Side-chain substitutions in a minibinder against a thioredoxin-like protein

The target was a thioredoxin-like fold domain-containing protein from an Actinomycetota bacterium.

Target sequence: MQIQFLYFDGCPAWQGGLENLKQALKQSNLSEDFETVKIETDDEAKKHHFIGSPTIRVDGEDIDPAAQGQTISRKGCRIYKTPEGIKGEPTVQMITEVIKKKL

Starting binder sequence: NPSEYEENLRQAAKDLINFIKQNPDYKDVAEAVKILAKNYKISPRDLILKARRYFEKKGDKKKVELLDEILKQQ

The two are predicted to dock like this:
């Protein structure tokens, strides 16, 4: 299982997203060893197909099904529709649900 | 820095516009405004007005009305 965390520093919600990823990995008894990519330019966003901060991928797939059909790569903030409401980062539950399906 | 504020506002408006195109629900958009204004350290009112201008130029009356309703609560 390959996990990537991609972020843009200008969107402070990345810190909460990182903590949620770490907690999801811990709850799943997985290593907290994952790839982290800092996006600093729109060109880097394009290269990584980055649709906004923070982004979490498991085996190259975005953890949020709503990301399907998103083709615009940009250095910007992302909005997640979560069971807990609209947030700037994915919840621990969103991340653990994807991890659970891959286990 | 006024240049930083304007750049943040421009980027926040792009993010909000993209969100509204896919999620035109009043409650969702109102919450997205709060999150983006906080993250980009900009006025919610400025953000709403900038996104409204985009949809107005596109002739999208429903989205303009949506943003006007949210603006009313600011």
């Amino acid at each position: 299982m390959q996990i990537q965390f991609l972020y843009f520093d200008g969107c402070p919600a990345w810190q909460g997203g990182l903590e949620n990823l770490k907690q999801a990995l811990k709850q799943s008894n997985l290593s907290e060893d994952f790839e982290t990519v800092k996006i600093e330019t729109d060109d880097e966003a394009k290269k990584h197909h980055f649709i906004g901060s923070p982004t979490i991928r498991v085996d190259g797939e975005d953890i949020d099904p709503a990301a399907q059909g998103q083709t615009i790569s940009r250095k910007g903030c992302r909005i997640y529709k979560t069971p807990e409401g609209i947030k700037g980062e994915p919840t621990v539950q969103m991340i653990t649900e994807v991890i659970k399906k891959k286990l | 820095n006024p240049s930083e504020y304007e750049e943040n506002l421009r980027q926040a408006a792009k993010d909000l516009i993209n969100f509204i195109k896919q999620n035109p629900d009043y409650k969702d958009v109102a919450e997205a405004v709060k999150i983006l204004a906080k993250n980009y350290k900009i006025s919610p009112r400025d953000l709403i007005l900038k996104a409204r201008r985009y949809f107005e130029k596109k002739g999208d009356k429903k989205k303009v009305e949506l943003l006007d309703e949210i603006l009313k609560q600011q």

All structures and changes in binding described here were computed, and none was checked by experiment.

The first design changed binder aspartate 15 to lysine and glutamine 22 to tyrosine, and predicted affinity rose. Asp15 had formed a salt bridge with target Arg74 and a hydrogen bond to the backbone of target Cys77. The longer lysine bonded to the backbones of both Cys77 and Ile51, while binder Glu7 took over the pairing with Arg74. Tyr22 found no steady partner to replace the glutamine's bond to target Gln70. The substitutions shared the credit, and this design became the running best.

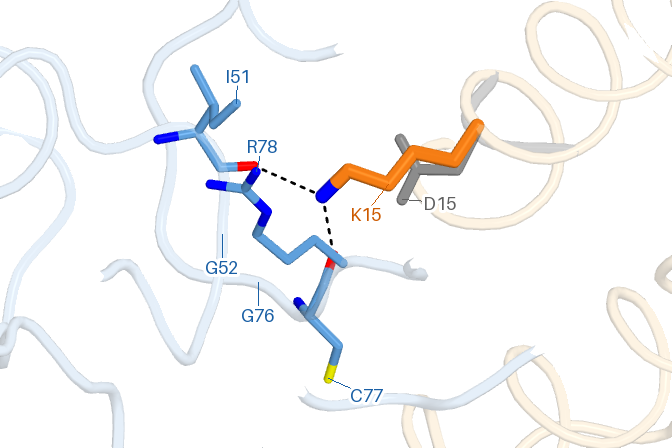
Aspartate 15 to lysine near target Ile51, Cys77 and Arg78, with the old binder laid onto the new pose, the old side chain gray, the new one orange and target residues blue. Dashes in these pictures mark polar contacts in a single prediction; some don't hold up in repeat predictions, and the text doesn't count them.

Changing asparagine 39 to leucine, in the binder's second helix, weakened predicted binding. Asparagine had rested against target Pro12 and Cys77, but leucine kept only Cys77. Binder Gln11 and Asn23 also lost hydrogen bonds, and Ile35 left target Ile79, so the cost may have been spread across the interface.

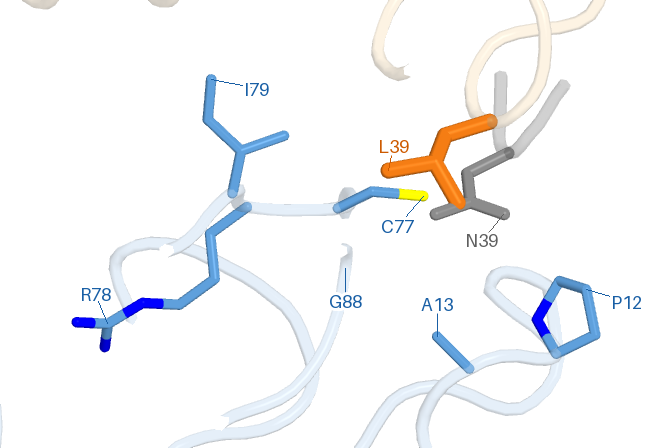
Asparagine 39 to leucine near target Pro12, Cys77 and Ile79.

Asparagine 39 to leucine together with glutamate 56 to leucine also lowered predicted affinity. Position 56, in the third helix, had no lasting contact with the target in either form. Leu39 again lacked the Pro12 contact, and the same hydrogen bonds disappeared, although binder Asn18 gained one to the backbone of target Ala66.

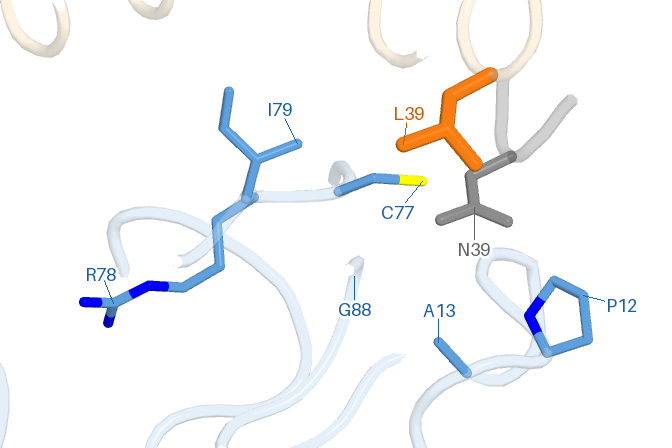
Asparagine 39 to leucine beside target Pro12, Cys77 and Arg78.

With aspartate 28 changed to lysine and leucine 36 to serine, predicted affinity fell sharply. No reliable complex could be modelled. Asp28 had paired with target Lys81, which a lysine would be expected to repel, and Leu36 had covered target Ile79, which a small polar serine would do poorly. Either could have been responsible.

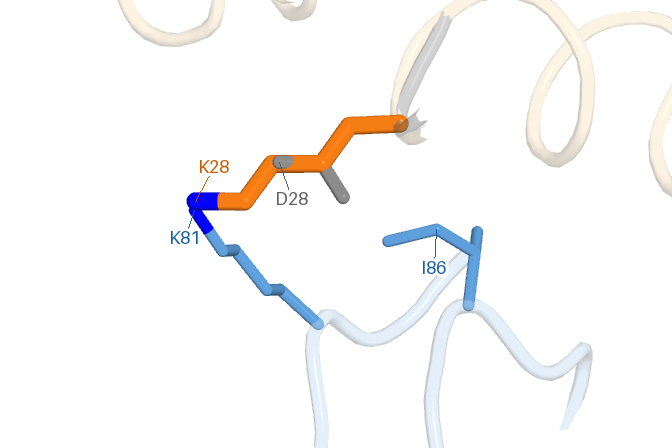
Aspartate 28 to lysine near target Lys81 and Ile86, with the variant laid onto the earlier pose.

Substituting glutamate 31 to alanine and leucine 36 to phenylalanine was predicted to be harmful. Alanine still touched target Ile86 but lost the glutamate's hydrogen bond to its backbone. Phenylalanine kept target Ile79 and also reached Arg78. The added packing may not have repaid the lost bond, though neither substitution was tried alone.

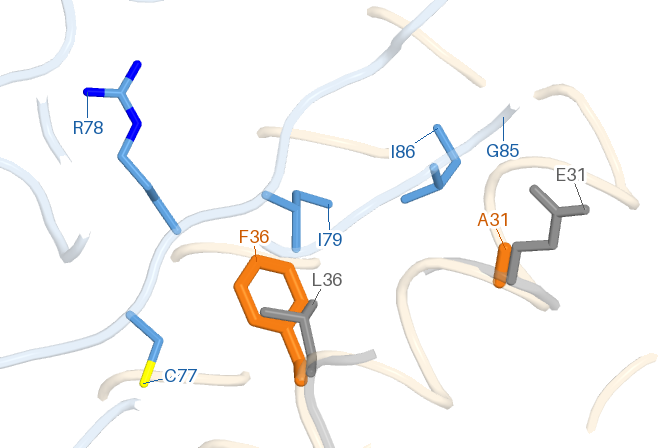
Leucine 36 to phenylalanine and glutamate 31 to alanine near target Arg78, Ile79 and Ile86.

When glutamine 11 to asparagine accompanied asparagine 39 to leucine, predicted binding was stronger. Gln11 had lain against target Arg74 and bonded to the backbone of Lys75, whereas the shorter asparagine held neither. The binder shifted, with Leu39 only grazing target residues 77 to 79. Binder Lys15 and Asn18 now bonded to target Gln70, and Asn18 also to the Ala66 backbone. Since Leu39 alone had been unfavorable, Asn11 made the difference in this pairing, perhaps by letting the first helix settle differently. This design became the running best.

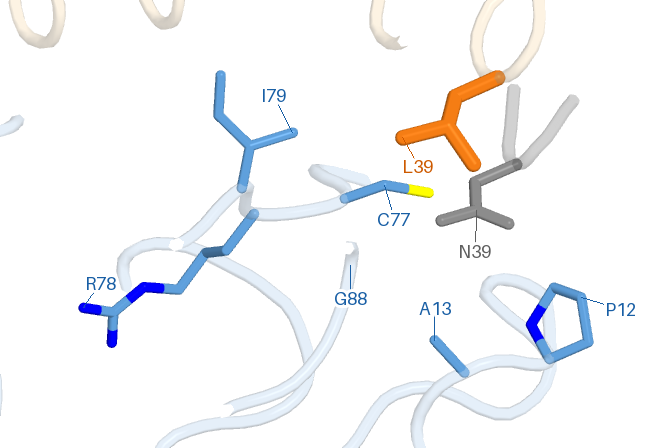
Asparagine 39 to leucine near target Cys77, Arg78 and Ile79.

Predicted affinity fell with asparagine 18 to phenylalanine and leucine 39 to phenylalanine. The ring at 39 reached target Pro12, Cys77 and Gly88. The ring at 18 lay against target Gly69 and Gln70 but could not make the asparagine's hydrogen bonds, and binder Tyr22 lost a bond it had acquired to the backbone of target Pro65. Those polar losses may have outweighed the new packing.

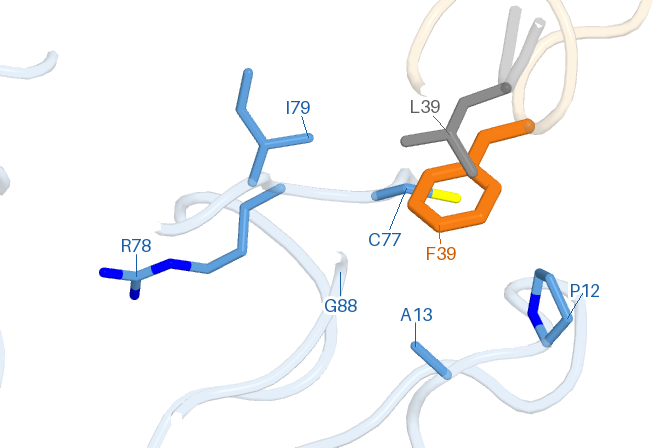
Leucine 39 to phenylalanine near target Pro12, Cys77 and Gly88.

Tyrosine 22 to phenylalanine made predicted binding much weaker. The tyrosine had packed against target Pro65 and Ala66 while bonding to the Pro65 backbone. Phenylalanine retained only the Ala66 contact, and binder Lys15 lost its bond to target Gln70. Because the two side chains differ only by a hydroxyl, that group appeared to be an important anchor in this pose.

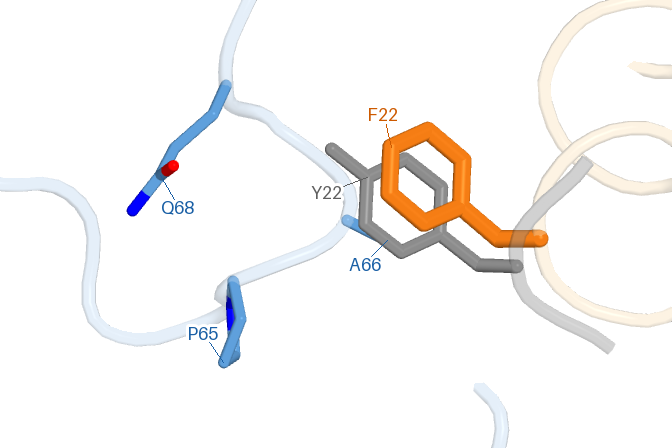
Tyrosine 22 to phenylalanine near target Pro65 and Ala66.

Asparagine 23 to serine with alanine 32 to aspartate was predicted to be very harmful. The binder's placement became uncertain. Asn23, in a loop, had only brushed target Lys81, and Ala32 had sat at the edge of target Ile79 and Ile86. A carboxylate beside these nonpolar side chains would be costly to strip of water, although the serine could also have contributed.

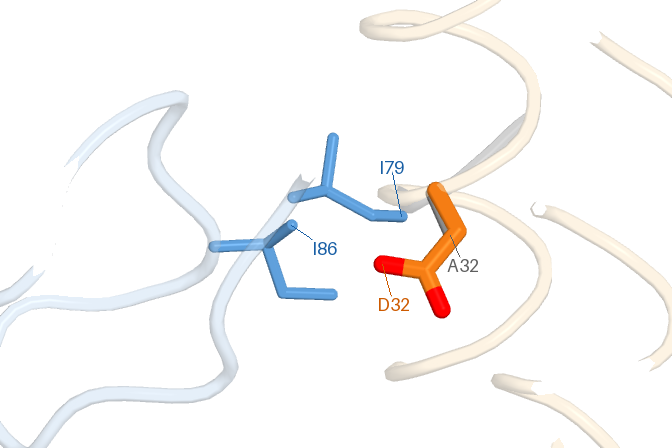
Alanine 32 to aspartate near target Ile79 and Ile86, with the variant laid onto the earlier pose.

Predicted affinity dropped steeply on changing phenylalanine 19 to glutamine. From the first helix, the ring had packed against target Ile79, Lys81 and Ile86, and without it no convincing binding arrangement emerged. A flexible polar amide was probably a poor cover for this largely hydrophobic patch.

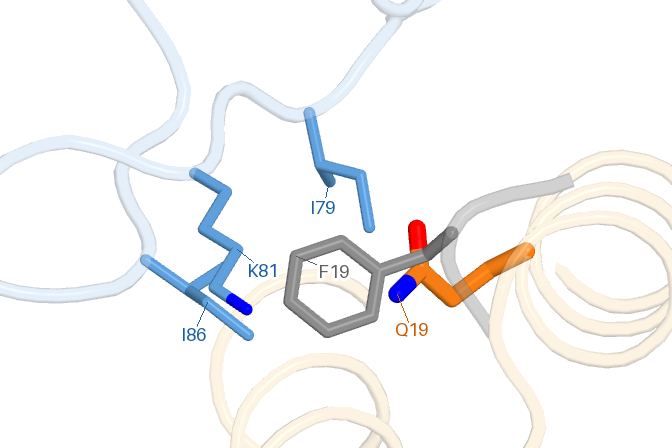
Phenylalanine 19 to glutamine near target Ile79, Lys81 and Ile86.

Phenylalanine 19 to methionine with glutamate 31 to valine likewise gave far weaker predicted binding. The complex could not be modelled with confidence. Methionine is nonpolar but lacks the broad, rigid face of the ring. Valine could not reproduce the glutamate's bond to the target Ile86 backbone and is less suited to a helix. The two effects could not be separated.

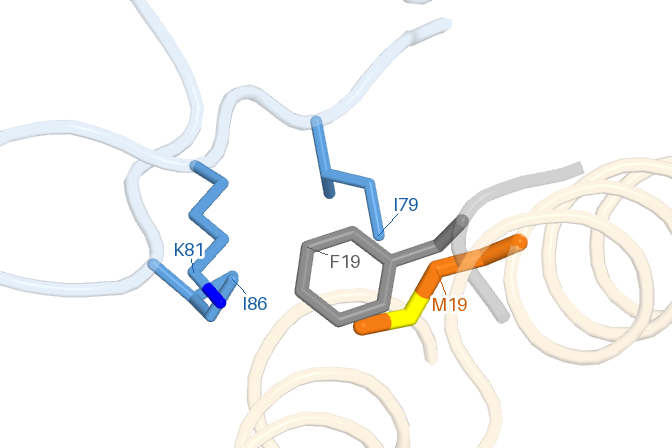
Phenylalanine 19 to methionine near target Ile79, Lys81 and Ile86.

A design combining lysine 15 to tyrosine and alanine 32 to phenylalanine lost much of its predicted affinity. It had no well-defined position on the target. The change at 15 removed the amine that had bonded to target Gln70 and the Ile51 backbone, while a large ring at 32 may have crowded the approach to target Ile79 and Ile86.

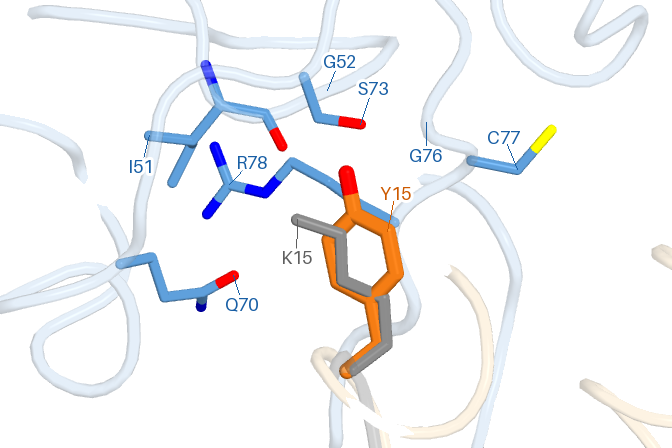
Lysine 15 to tyrosine near target Ile51, Gln70 and Cys77, with the variant laid onto the earlier pose.

On its own, lysine 15 to isoleucine greatly weakened predicted binding. Isoleucine packed against target Ile79 but could not bond to Ile51 or Gln70. Binder Asn18 and Tyr22 also lost their bonds to target Gln70 and Pro65. The lysine's reach and amine seemed to support a polar network that one hydrophobic contact could not replace.

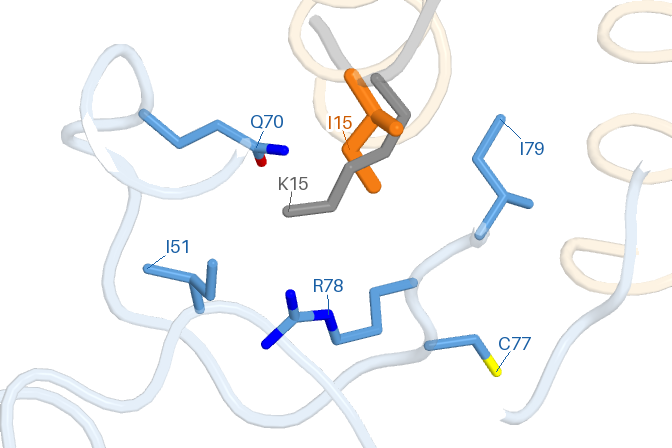
Lysine 15 to isoleucine near target Ile51, Gln70 and Ile79.

Lysine 14 to histidine was predicted to be strongly harmful. The lysine had made only glancing contact with target Thr71. Histidine packed against target Ile72, and binder Asn18 lost its bond to target Gln70. These modest changes did not explain so large a decline.

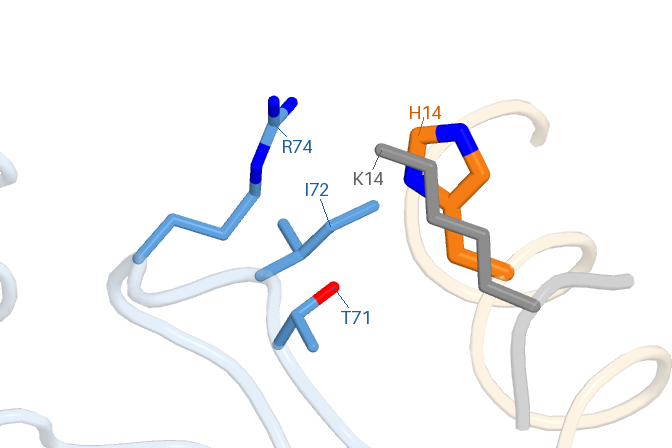
Lysine 14 to histidine near target Thr71, Ile72 and Arg74.

Asparagine 18 to methionine brought a large fall in predicted affinity. The amide had bonded to target Gln70 and the Ala66 backbone, whereas methionine made no persistent contact. Binder Lys15 and Tyr22 lost their bonds to Gln70 and Pro65 as well. As with phenylalanine here, a larger nonpolar side chain appeared to unsettle its polar neighbors.

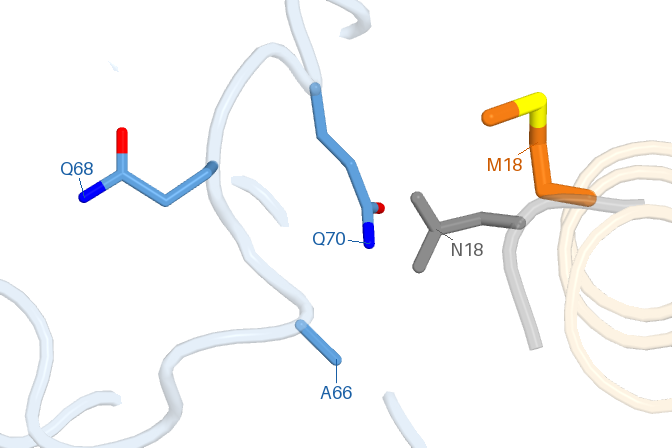
Asparagine 18 to methionine near target Ala66 and Gln70.

Predicted binding was far weaker after changing aspartate 28 to tyrosine and alanine 32 to isoleucine. No dependable model of the complex resulted. Tyrosine could not form the salt bridge to target Lys81, and isoleucine added branched bulk beside target Ile79 and Ile86. Every enlargement of Ala32 had fared badly, suggesting limited room, but each had come with another substitution.

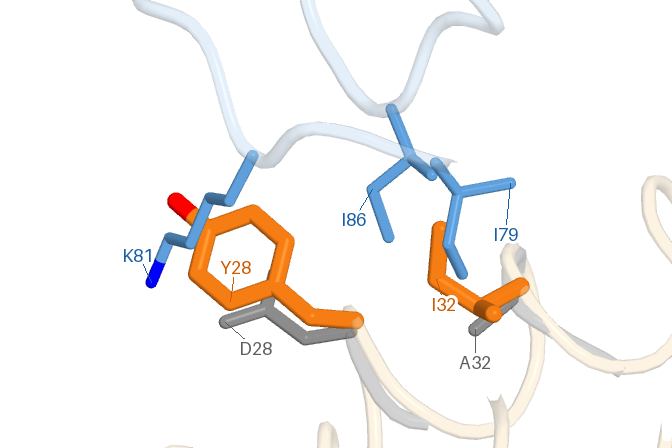
Aspartate 28 to tyrosine and alanine 32 to isoleucine near target Ile79, Lys81 and Ile86, with the variant laid onto the earlier pose.

Aspartate 28 to glutamine raised predicted affinity. A hydrogen bond replaced the salt bridge to target Lys81, and binder Asn23 bonded to that lysine too. Binder Glu7 gained a salt bridge with target Lys75, and Leu39 reached target Pro12, while Asn18 gave up its hydrogen bonds and Phe19 left Lys81. A negative charge at 28 was thus dispensable, and the longer neutral amide may have allowed a better overall fit. This design became the running best.

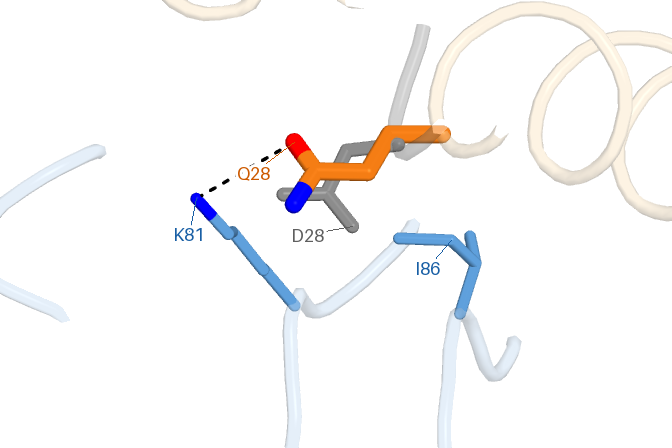
Aspartate 28 to glutamine near target Lys81 and Ile86.

Glutamate 31 to arginine with tyrosine 40 to phenylalanine sharply reduced predicted affinity. The binding geometry was no longer clear. Glu31 had bonded to the backbone of target Ile86, and Tyr40 to that of target Cys77. Arginine reversed the charge near target Lys87, and phenylalanine lacked the hydroxyl, so both anchors were probably compromised.

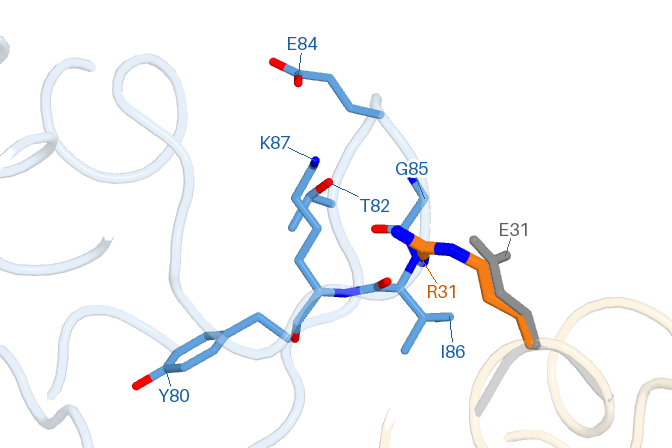
Glutamate 31 to arginine near target Gly85, Ile86 and Lys87, with the variant laid onto the earlier pose.

Changing asparagine 18 to aspartate and tyrosine 40 to proline was predicted to be highly harmful. The binder could not be placed reliably. Aspartate introduced a charge where Asn18 had rested against target Gln70. Proline removed the side chain that had covered target Gly76 and Cys77 and bonded to the latter, and it may also have distorted the second helix. Neither substitution could be blamed alone.

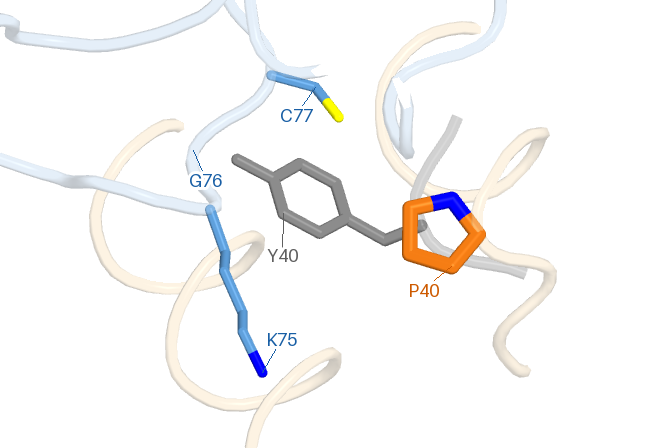
Tyrosine 40 to proline near target Gly76 and Cys77, with the variant laid onto the earlier pose.

The best design overall carried glutamine 11 to asparagine, aspartate 15 to lysine, glutamine 22 to tyrosine, aspartate 28 to glutamine and asparagine 39 to leucine. Its interface was modelled with confidence, and its predicted binding was far stronger than that of the starting binder.

Final binder sequence: NPSEYEENLRNAAKKLINFIKYNPDYKQVAEAVKILAKLYKISPRDLILKARRYFEKKGDKKKVELLDEILKQQ

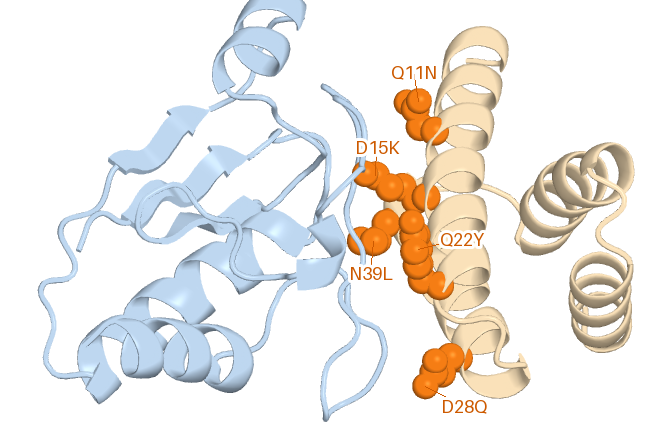
The whole final complex, with the target pale blue, the binder pale orange and the side chains that differ from the start as orange spheres.

The predictions favored a binder that covered target Ile79 and Ile86 with hydrophobic side chains: an aromatic ring at 19, supported by Ile35 and, on Ile79, Leu36. Alanine at 32 appeared to suit the space beside them. Leu39 packed against target Pro12, Cys77 and Gly88, but was favored only in company with Asn11.

Around this patch, the predictions favored polar groups able to reach the target's backbone: Lys15 for Ile51, Glu31 for Ile86 and Tyr40 for Cys77, although the evidence at 31 and 40 came from paired substitutions. The hydroxyl of Tyr22 mattered in the pose in which it was tested. Neutral amides suited position 18, beside target Gln70, and positions 23 and 28, facing target Lys81, while Glu7 paired with target Lys75.

The predictions disfavored nonpolar replacements at 15 and 18, loss of the hydroxyl at 22, a polar side chain at 19 and histidine at 14. Less certainly, they argued against bulk or charge at 32 and positive charge at 28 or 31. Extra packing repeatedly failed to make up for a lost hydrogen bond to the target's backbone.